# An antibody Fv against a bacterial BON domain-containing protein

A tyrosine flanked by acidic residues, at the end of a helix, marked the site on this bacterial BON domain-containing protein. The rest of the site lay mostly along the proline-rich N-terminal loop. All structures and outcomes here were predicted by computer from a modelled interface, and none was measured.

Target sequence: MPSPITPFVDEAESLQIDDLTVENQTDRVSLYGSLALTRDKQGLARARELKALVDSVVAALEYDETLPDAVATKPPDQVPNPFG

Starting Fv: VH: EVQLQQSGPELVQPGASVKISCKTSGYTFTDYSIHWVKQSHGKSLEWIGGIYPGDGDTSYKQSFKDKATLTVDKSSSTAYMELNSLTSEDSAVYYCATRGLSYWGQGTLVTVSA VL: DILLTQSPAILSVSPGERVSFSCRASQSIRLWLHWFQQRINGSPRLLIEYASRLASGIPSRFSGSGSGTDFTLTINSVESEDIADYYCQQGSALPYTFGSGTKLEIK

Structure prediction before any mutation:
Amino acid sequence: MPSPITPFVDEAESLQIDDLTVENQTDRVSLYGSLALTRDKQGLARARELKALVDSVVAALEYDETLPDAVATKPPDQVPNPFG
Amino acid sequence: EVQLQQSGPELVQPGASVKISCKTSGYTFTDYSIHWVKQSHGKSLEWIGGIYPGDGDTSYKQSFKDKATLTVDKSSSTAYMELNSLTSEDSAVYYCATRGLSYWGQGTLVTVSA
Amino acid sequence: DILLTQSPAILSVSPGERVSFSCRASQSIRLWLHWFQQRINGSPRLLIEYASRLASGIPSRFSGSGSGTDFTLTINSVESEDIADYYCQQGSALPYTFGSGTKLEIK
């Protein structure tokens, strides 16, 4: 099954699986919202879509020659420091 | 530095089996899959399959499912590929690679004599 | 399986010339296209990952472009050490597949 995105490469890529949103960035792939994998043929199809996504993310992480132990946590939005 | 050191060349008879080793160093063995690639005379490159040492999960190209068996030994950081029921069509150079296909072994020549 | 078609089979150029290698995929592989160099008696060496990202330690005279089905590897100014076979490889779908290669010769 072909990869649905190129994880960590093309930041313009996004994917929607029902109410689950997948957004591609250079330092992360974000999954948010919800997805129900019902016990029927439609649930099987959704599970296969999610598997293809996750498999592509794993493959991309394994190709990364410089994979760090951790990515720095982005700070929350900051207000200007009134003293500085 | 990441290094993959493969076992030496093999000269074998048709119908035999061969087991090629790929000893890794310079990274945590269980972090990345090991892939195997065949290069036939005439320079074709063909992906055979891969194994994730963390849990032993394997994937194979369909044409190699009955030909190749991929295993690992975590204690020695070594991956293995066994080729069974050898024929002259199996004569090739075989490579292991890791971190995707970023790092390659030096190759193992397998020659199946007529 | 995703077929990768490389053309031409042989490129023969003079030192200092610009040369381009073509790779076409039988279906879209987005940016999942990697380029490898293999010198005589050597192992494949990663040059370009994800169509255009230069791998570590690779000289800047190498570059890659393309997306979807059409991809190009370029050497701005060919040097004698670039004599090798060049392969494209797709990582979009299993089984991973390679092109048949292009041999670079220096006149």

Numbering is sequential along each chain, and antibody residues are marked heavy or light. Initially, the heavy chain faced target Glu62, Tyr63, Asp64 and Glu65, while the light chain followed the N-terminal loop and reached across to the helix. Each mutant was made from, and compared with, the current lead, beginning with this Fv.

## Heavy arginine 99 to phenylalanine, heavy tyrosine 103 to histidine

In CDR-H3, heavy Arg99 lay against target Glu65 and hydrogen-bonded to the backbone of Asp64 and Glu65, while heavy Tyr103 only grazed Glu65. Predicted affinity increased, and this mutant became the current lead. Heavy Phe99 rested against target Tyr63 and Glu65, and heavy His103 hydrogen-bonded to Glu65. Together these may have outweighed the loss of the arginine's bonds and of light-chain bonds to Tyr63 and Glu65.

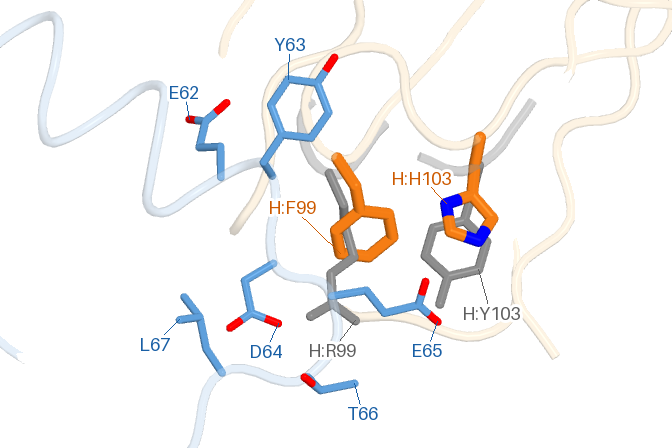
Heavy arginine 99 to phenylalanine and tyrosine 103 to histidine near target Tyr63 and Glu65, with old side chains gray, new ones orange and the target blue. Each close-up shows one of several predicted models, with close polar atoms joined by dashes; the text goes by what most predictions agree on, which may be fewer bonds.

## Heavy tyrosine 32 to arginine, light arginine 30 to histidine

Heavy Tyr32, in CDR-H1, leaned on target Glu62. Light Arg30, in CDR-L1, touched target Pro4 and Ile5, bonded to the Pro4 backbone and formed a salt bridge with Glu13. The mutant was predicted to bind much more tightly and took over as lead.

Heavy Arg32 added hydrogen bonds to the backbone of target Glu62 and Asp64, plausibly because carbonyls exposed at a helix end suit a positive donor. Light His30 retained the Pro4 contacts and hydrogen-bonded to Glu13, while light Glu49 and Tyr50 settled against target Tyr63.

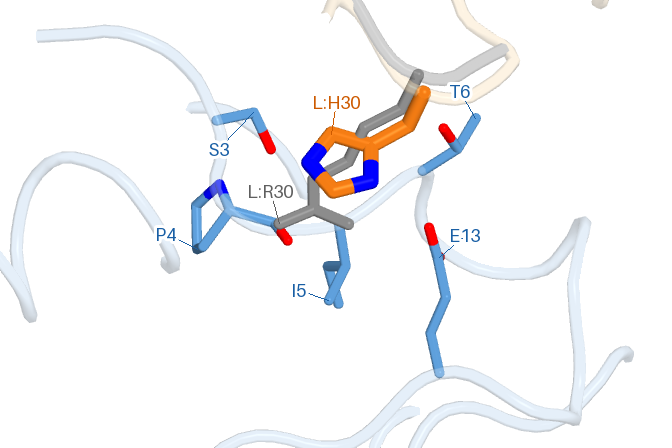
Light arginine 30 to histidine, with target Pro4, Ile5 and Glu13.

## Heavy serine 33 to aspartate, light serine 92 to asparagine

Heavy Ser33 held target Glu62 through backbone and side-chain hydrogen bonds, and light Ser92, in CDR-L3, paired backbone to backbone with target Ser3. The calculation strongly disfavored this mutant. Both backbone bonds survived, but heavy Asp33 replaced a hydroxyl donor with a negative charge beside Glu62, making repulsion the likeliest explanation.

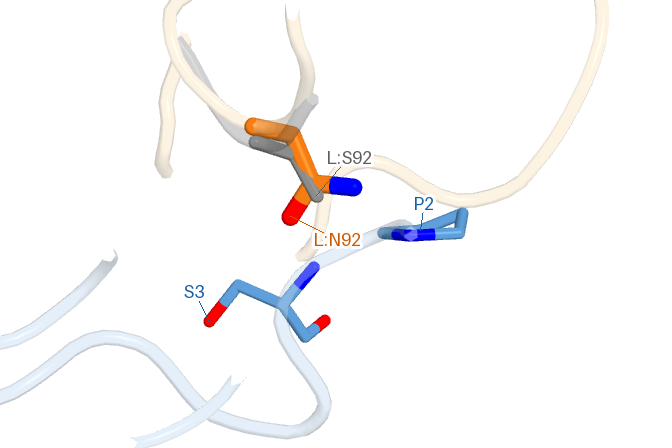
Light serine 92 to asparagine, with target Pro2 and Ser3.

## Heavy glycine 100 to methionine, light arginine 53 to serine

Heavy Gly100 sat at the fringe of target Glu62 and Tyr63, and light Arg53, in CDR-L2, brushed target Phe8 and Val9. Predicted affinity fell sharply, and no reliable complex emerged. Such faint contacts explain little, although a glycine's position may leave no room for a side chain.

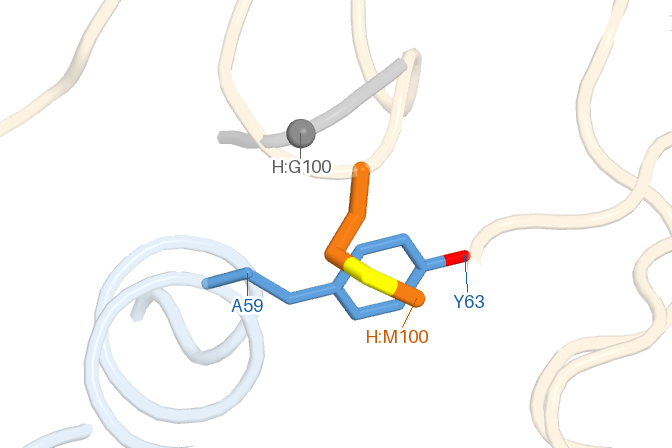
Heavy glycine 100 to methionine, overlaid on the earlier pose with target Ala59 and Tyr63.

## Heavy tyrosine 52 to aspartate, light isoleucine 29 to leucine

Heavy Tyr52, in CDR-H2, made only glancing contact with target Glu62, as did light Ile29 with target Thr6. The pair was predicted to be very harmful, leaving the binding arrangement uncertain. Another carboxylate near Glu62 could have been responsible, though a disturbed CDR-L1 was also possible.

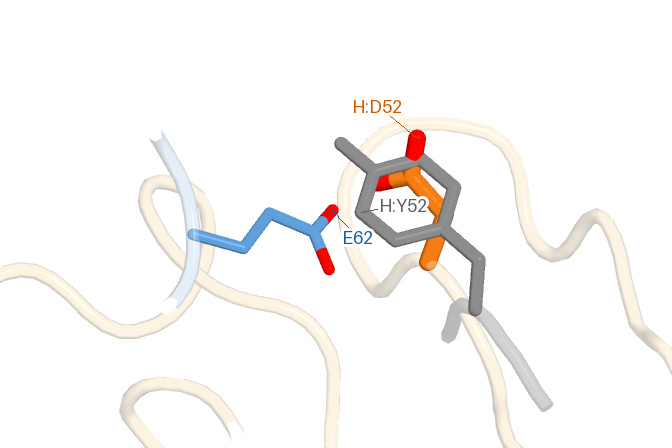
Heavy tyrosine 52 to aspartate, with target Glu62.

## Heavy phenylalanine 99 to arginine, light histidine 30 to arginine

Heavy Phe99 lay against target Glu65, and light His30 linked target Pro4 and Glu13. Restoring both arginines was expected to reduce affinity greatly, and the model could not place the Fv with confidence. Both had made good contacts in the starting design, so their value apparently depended on the surrounding residues.

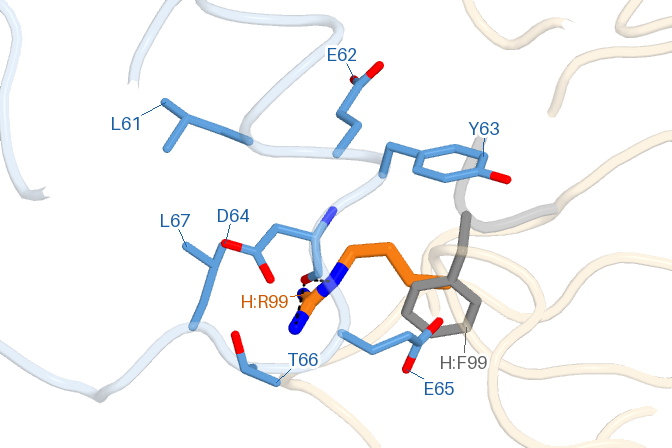
Heavy phenylalanine 99 to arginine, with target Leu61 through Leu67.

## Heavy phenylalanine 99 to tyrosine, light isoleucine 29 to valine

Heavy Phe99 contacted target Glu65, while light Ile29 scarcely reached target Thr6. These substitutions were predicted to be harmless but no real help, and the lead was retained. Both contacts persisted, presumably because the aromatic ring and the branched hydrophobic side chain were conserved.

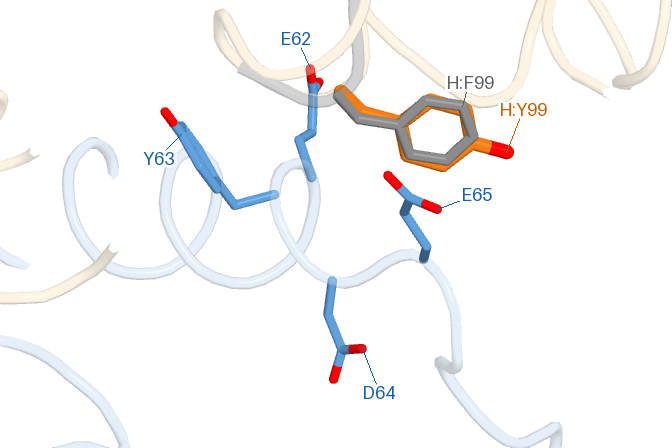
Heavy phenylalanine 99 to tyrosine, with target Glu62 through Glu65.

## Heavy arginine 32 to tyrosine, light tyrosine 50 to lysine

Heavy Arg32 bonded to the backbone of target Glu62 and Asp64. Light Tyr50, in CDR-L2, spanned target Thr6, Val9 and Tyr63. The mutant was predicted to bind far more weakly, without a trustworthy pose. Earlier designs had docked with heavy Tyr32, so losing the light-chain ring between loop and helix may have compounded the loss of the arginine.

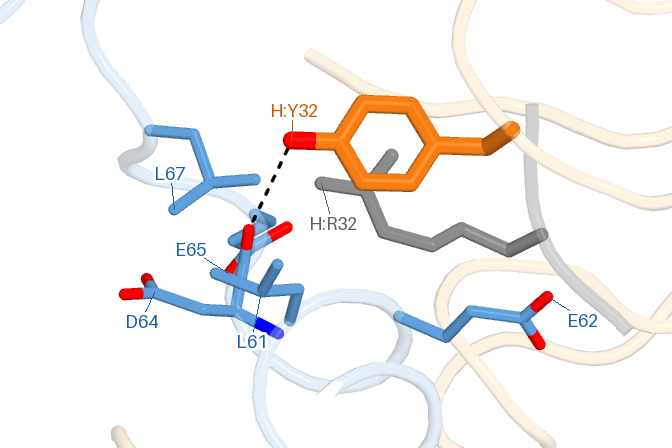
Heavy arginine 32 to tyrosine, with target Glu62, Asp64 and Leu67.

## Heavy serine 33 to asparagine, light alanine 93 to tyrosine

Heavy Ser33 hydrogen-bonded to target Glu62, and light Ala93, in CDR-L3, nestled against target Pro2. Predicted affinity decreased steeply, and the docking was unresolved. No like charge had been introduced, but both replacements were larger, and either might have crowded a close contact.

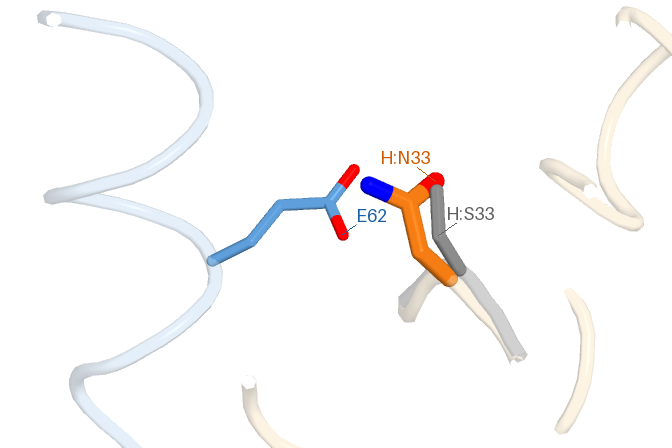
Heavy serine 33 to asparagine, overlaid on the earlier pose with target Glu62.

## Light leucine 31 to isoleucine, light serine 92 to aspartate

Light Leu31 bonded through its backbone to target Thr6 and covered Thr6, Val9 and Asp10, while light Ser92 paired with the target Ser3 backbone. This mutant was heavily disfavored by the calculation and gave no dependable complex. Branching close to the backbone, or added negative charge against an acidic target, may have upset these main-chain bonds.

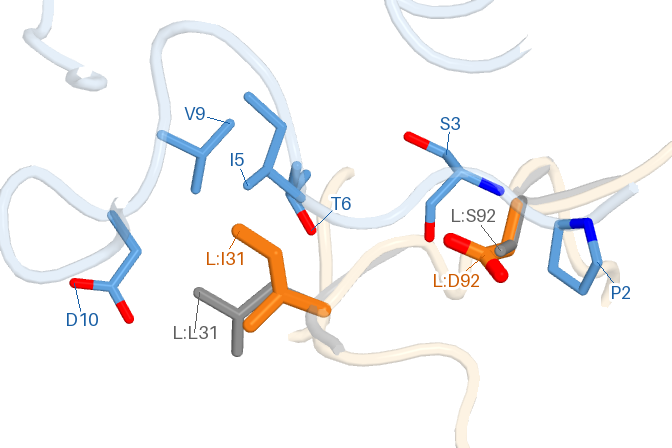
Light leucine 31 to isoleucine and serine 92 to aspartate, overlaid on the earlier pose with target Ser3, Thr6, Val9 and Asp10.

## Light tryptophan 32 to methionine, light histidine 34 to phenylalanine

Light Trp32 lay between target Ser3, Thr6 and Pro7 in the loop and Ser56, Ala59 and Ala60 in the helix. Light His34 touched target Tyr63. Much weaker binding was predicted, in a different pose. Light Phe34 still met Tyr63, but light Met32 reached only Ala59, Ala60 and Tyr63, suggesting that a flexible chain could not span loop and helix as the broad indole had.

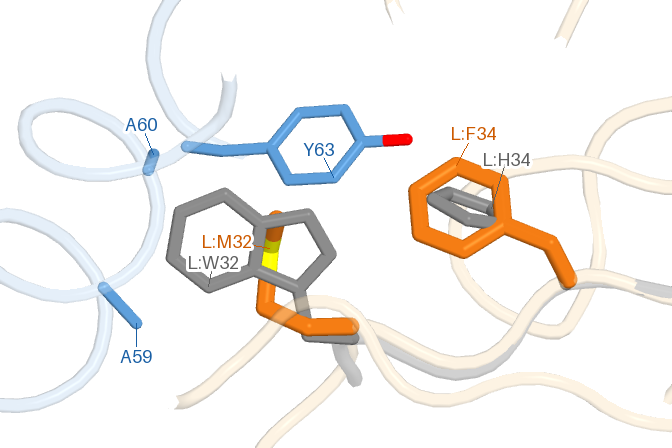
Light tryptophan 32 to methionine and histidine 34 to phenylalanine near target Ala59, Ala60 and Tyr63, with the old binder overlaid on the new pose.

## Heavy serine 33 to arginine, heavy phenylalanine 99 to arginine

Heavy Ser33 engaged target Glu62, and heavy Phe99 rested on target Glu65. The two arginines were expected to reduce affinity severely, and no convincing pose was found. Charge complementarity was evidently insufficient, perhaps because such long side chains did not fit beside heavy Arg32.

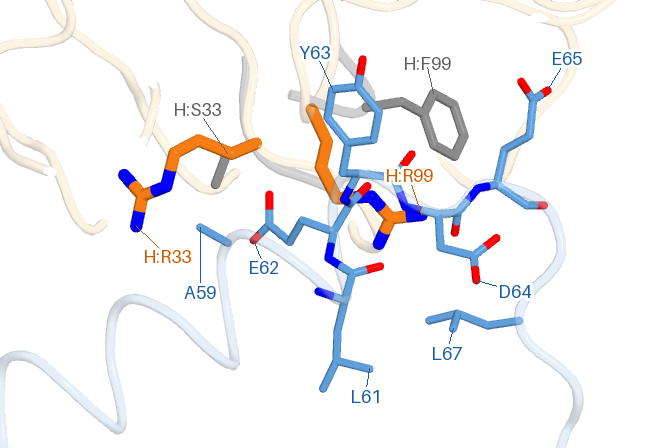
Heavy serine 33 and phenylalanine 99 each changed to arginine, overlaid on the earlier pose with target Glu62 through Glu65.

## Heavy serine 102 to arginine, light glutamine 27 to tryptophan

Heavy Ser102, in CDR-H3, lay against target Tyr63, and light Gln27, in CDR-L1, just skimmed target Pro2. Predicted affinity rose substantially, and the mutant became the current lead.

Heavy Arg102 stretched along target Tyr63 and Glu65, hydrogen-bonding to the Tyr63 backbone and forming a salt bridge with Glu65. Light Trp27 met target Pro2, joined by light framework Ile2. Charge pairing and the good fit of aromatic rings against proline could both have contributed.

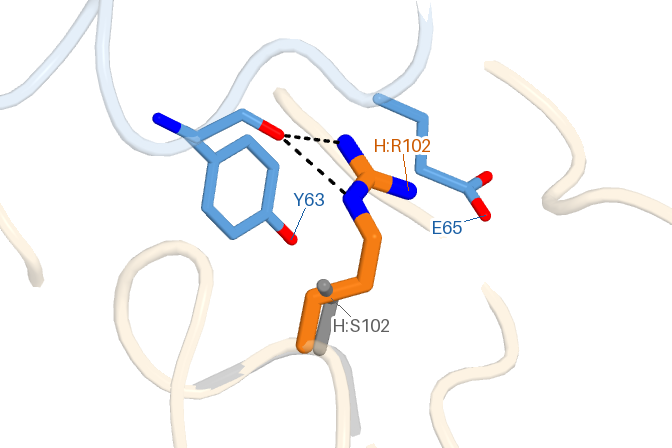
Heavy serine 102 to arginine, with target Tyr63 and Glu65.

## Heavy serine 33 to threonine, heavy tyrosine 52 to methionine

Heavy Ser33 hydrogen-bonded to target Glu62, which heavy Tyr52 only brushed. The calculation disfavored the pair by a wide margin. Heavy Thr33 kept the side-chain bond but lost the backbone one, heavy Met52 stayed peripheral, and light Leu31 lost target Asp10. Even an extra methyl group may have displaced Glu62, although the methionine's part could not be separated.

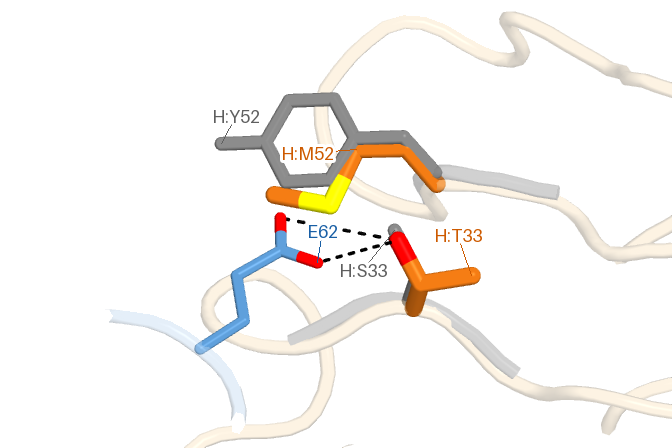
Heavy serine 33 to threonine and tyrosine 52 to methionine, with target Glu62.

## Heavy arginine 32 to lysine, heavy phenylalanine 99 to leucine

Heavy Arg32 bridged the backbone of target Glu62 and Asp64, and heavy Phe99 abutted target Glu65. A large decrease in affinity was predicted, with no well-defined complex. Charge and hydrophobicity were preserved, so the branched donor group of arginine, the flat ring, or both probably mattered.

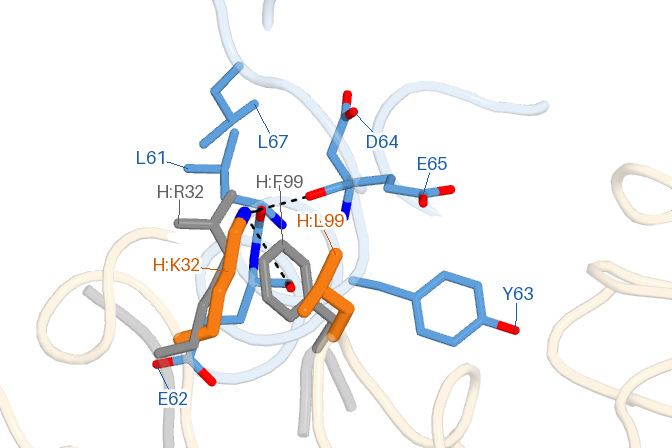
Heavy arginine 32 to lysine and phenylalanine 99 to leucine, with target Glu62, Asp64 and Glu65.

## Light histidine 30 to isoleucine, light tryptophan 32 to serine

Light His30 hydrogen-bonded to target Glu13 and the Pro4 backbone, and light Trp32 spanned loop and helix. The mutant was predicted to bind more weakly, though the drop was not drastic. Light Ile30, unable to make those bonds, touched target Ile5 instead, and light Ser32 hardly reached Thr6. Lost polar contacts and lost buried surface were both plausible costs.

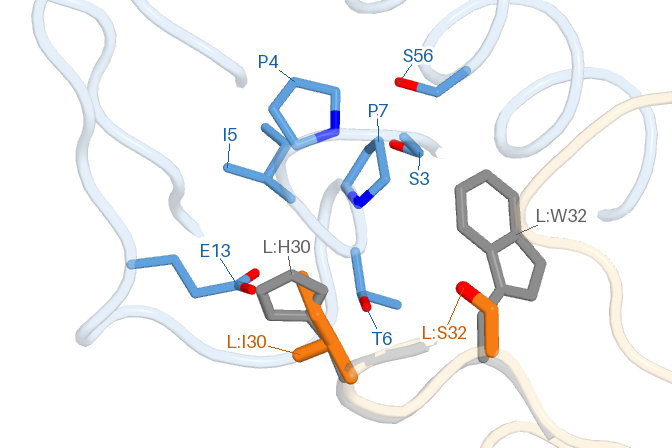
Light histidine 30 to isoleucine and tryptophan 32 to serine, with target Pro4, Ile5, Thr6 and Glu13.

## Heavy leucine 101 to glutamate, light leucine 31 to lysine

Heavy Leu101 grazed target Tyr63, while light Leu31 covered target Thr6, Val9 and Asp10. These substitutions were predicted to be highly harmful. Light Lys31 preserved the leucine's contacts, heavy Glu101 made no lasting one, and light Ile2 lost target Pro2. The contacts did not explain so large a drop, but a carboxylate near the acidic patch might.

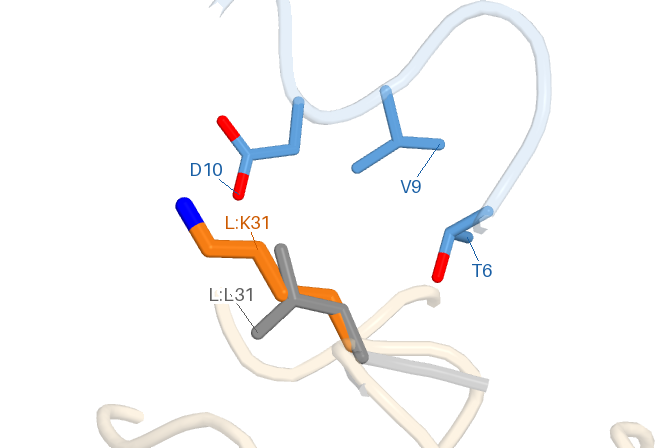
Light leucine 31 to lysine, with target Thr6, Val9 and Asp10.

## Heavy glycine 100 to alanine, heavy leucine 101 to alanine

Heavy Gly100 and Leu101 both bordered target Tyr63, with the glycine also near Glu62. Predicted affinity dropped markedly, and the model gave no credible placement. With so little direct contact, these residues may have served mainly to shape CDR-H3.

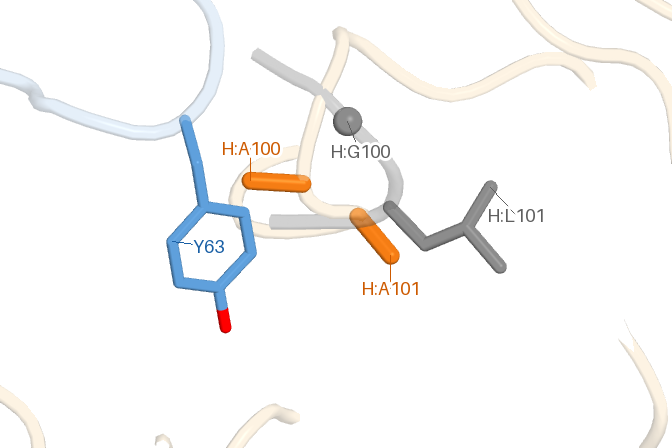
Heavy glycine 100 and leucine 101 each changed to alanine, overlaid on the earlier pose with target Tyr63.

## What this target wants from a binder

The best design carried heavy Arg32, Phe99, Arg102 and His103 with light Trp27 and His30. Its interface was confidently modelled, and it was predicted to bind much more tightly than the starting Fv.

Final Fv: VH: EVQLQQSGPELVQPGASVKISCKTSGYTFTDRSIHWVKQSHGKSLEWIGGIYPGDGDTSYKQSFKDKATLTVDKSSSTAYMELNSLTSEDSAVYYCATFGLRHWGQGTLVTVSA VL: DILLTQSPAILSVSPGERVSFSCRASWSIHLWLHWFQQRINGSPRLLIEYASRLASGIPSRFSGSGSGTDFTLTINSVESEDIADYYCQQGSALPYTFGSGTKLEIK

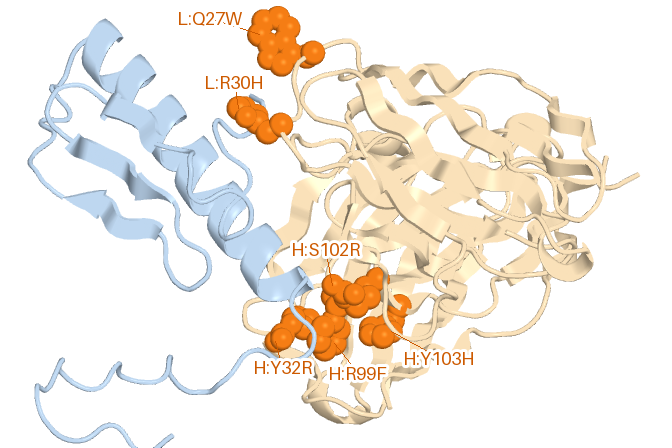
The final complex, with the target pale blue, the binder pale orange and side chains that differ from the start as orange spheres.

Because substitutions came in pairs, individual preferences remain inferences. Around target Glu62 through Glu65, the predictions favor well-placed donors: arginine at heavy 32 and 102, histidine at heavy 103 and a small serine at heavy 33. Heavy 99 suits an aromatic ring, either phenylalanine or tyrosine.

Along the target's N-terminal loop, they favor tryptophan at light 27 against Pro2, histidine at light 30 between Pro4 and Glu13, and backbone bonds from light Leu31 and Ser92. Light Trp32 and Tyr50 supply broad rings joining the loop to the helix, and light His34 helps enclose target Tyr63.

The predictions argue against new carboxylates facing this acidic site, anything larger than serine at heavy 33, replacing heavy Gly100 or Leu101, and removing the bridging aromatics. Positive charge appears to be favored only where it fits and reaches a carbonyl or carboxylate.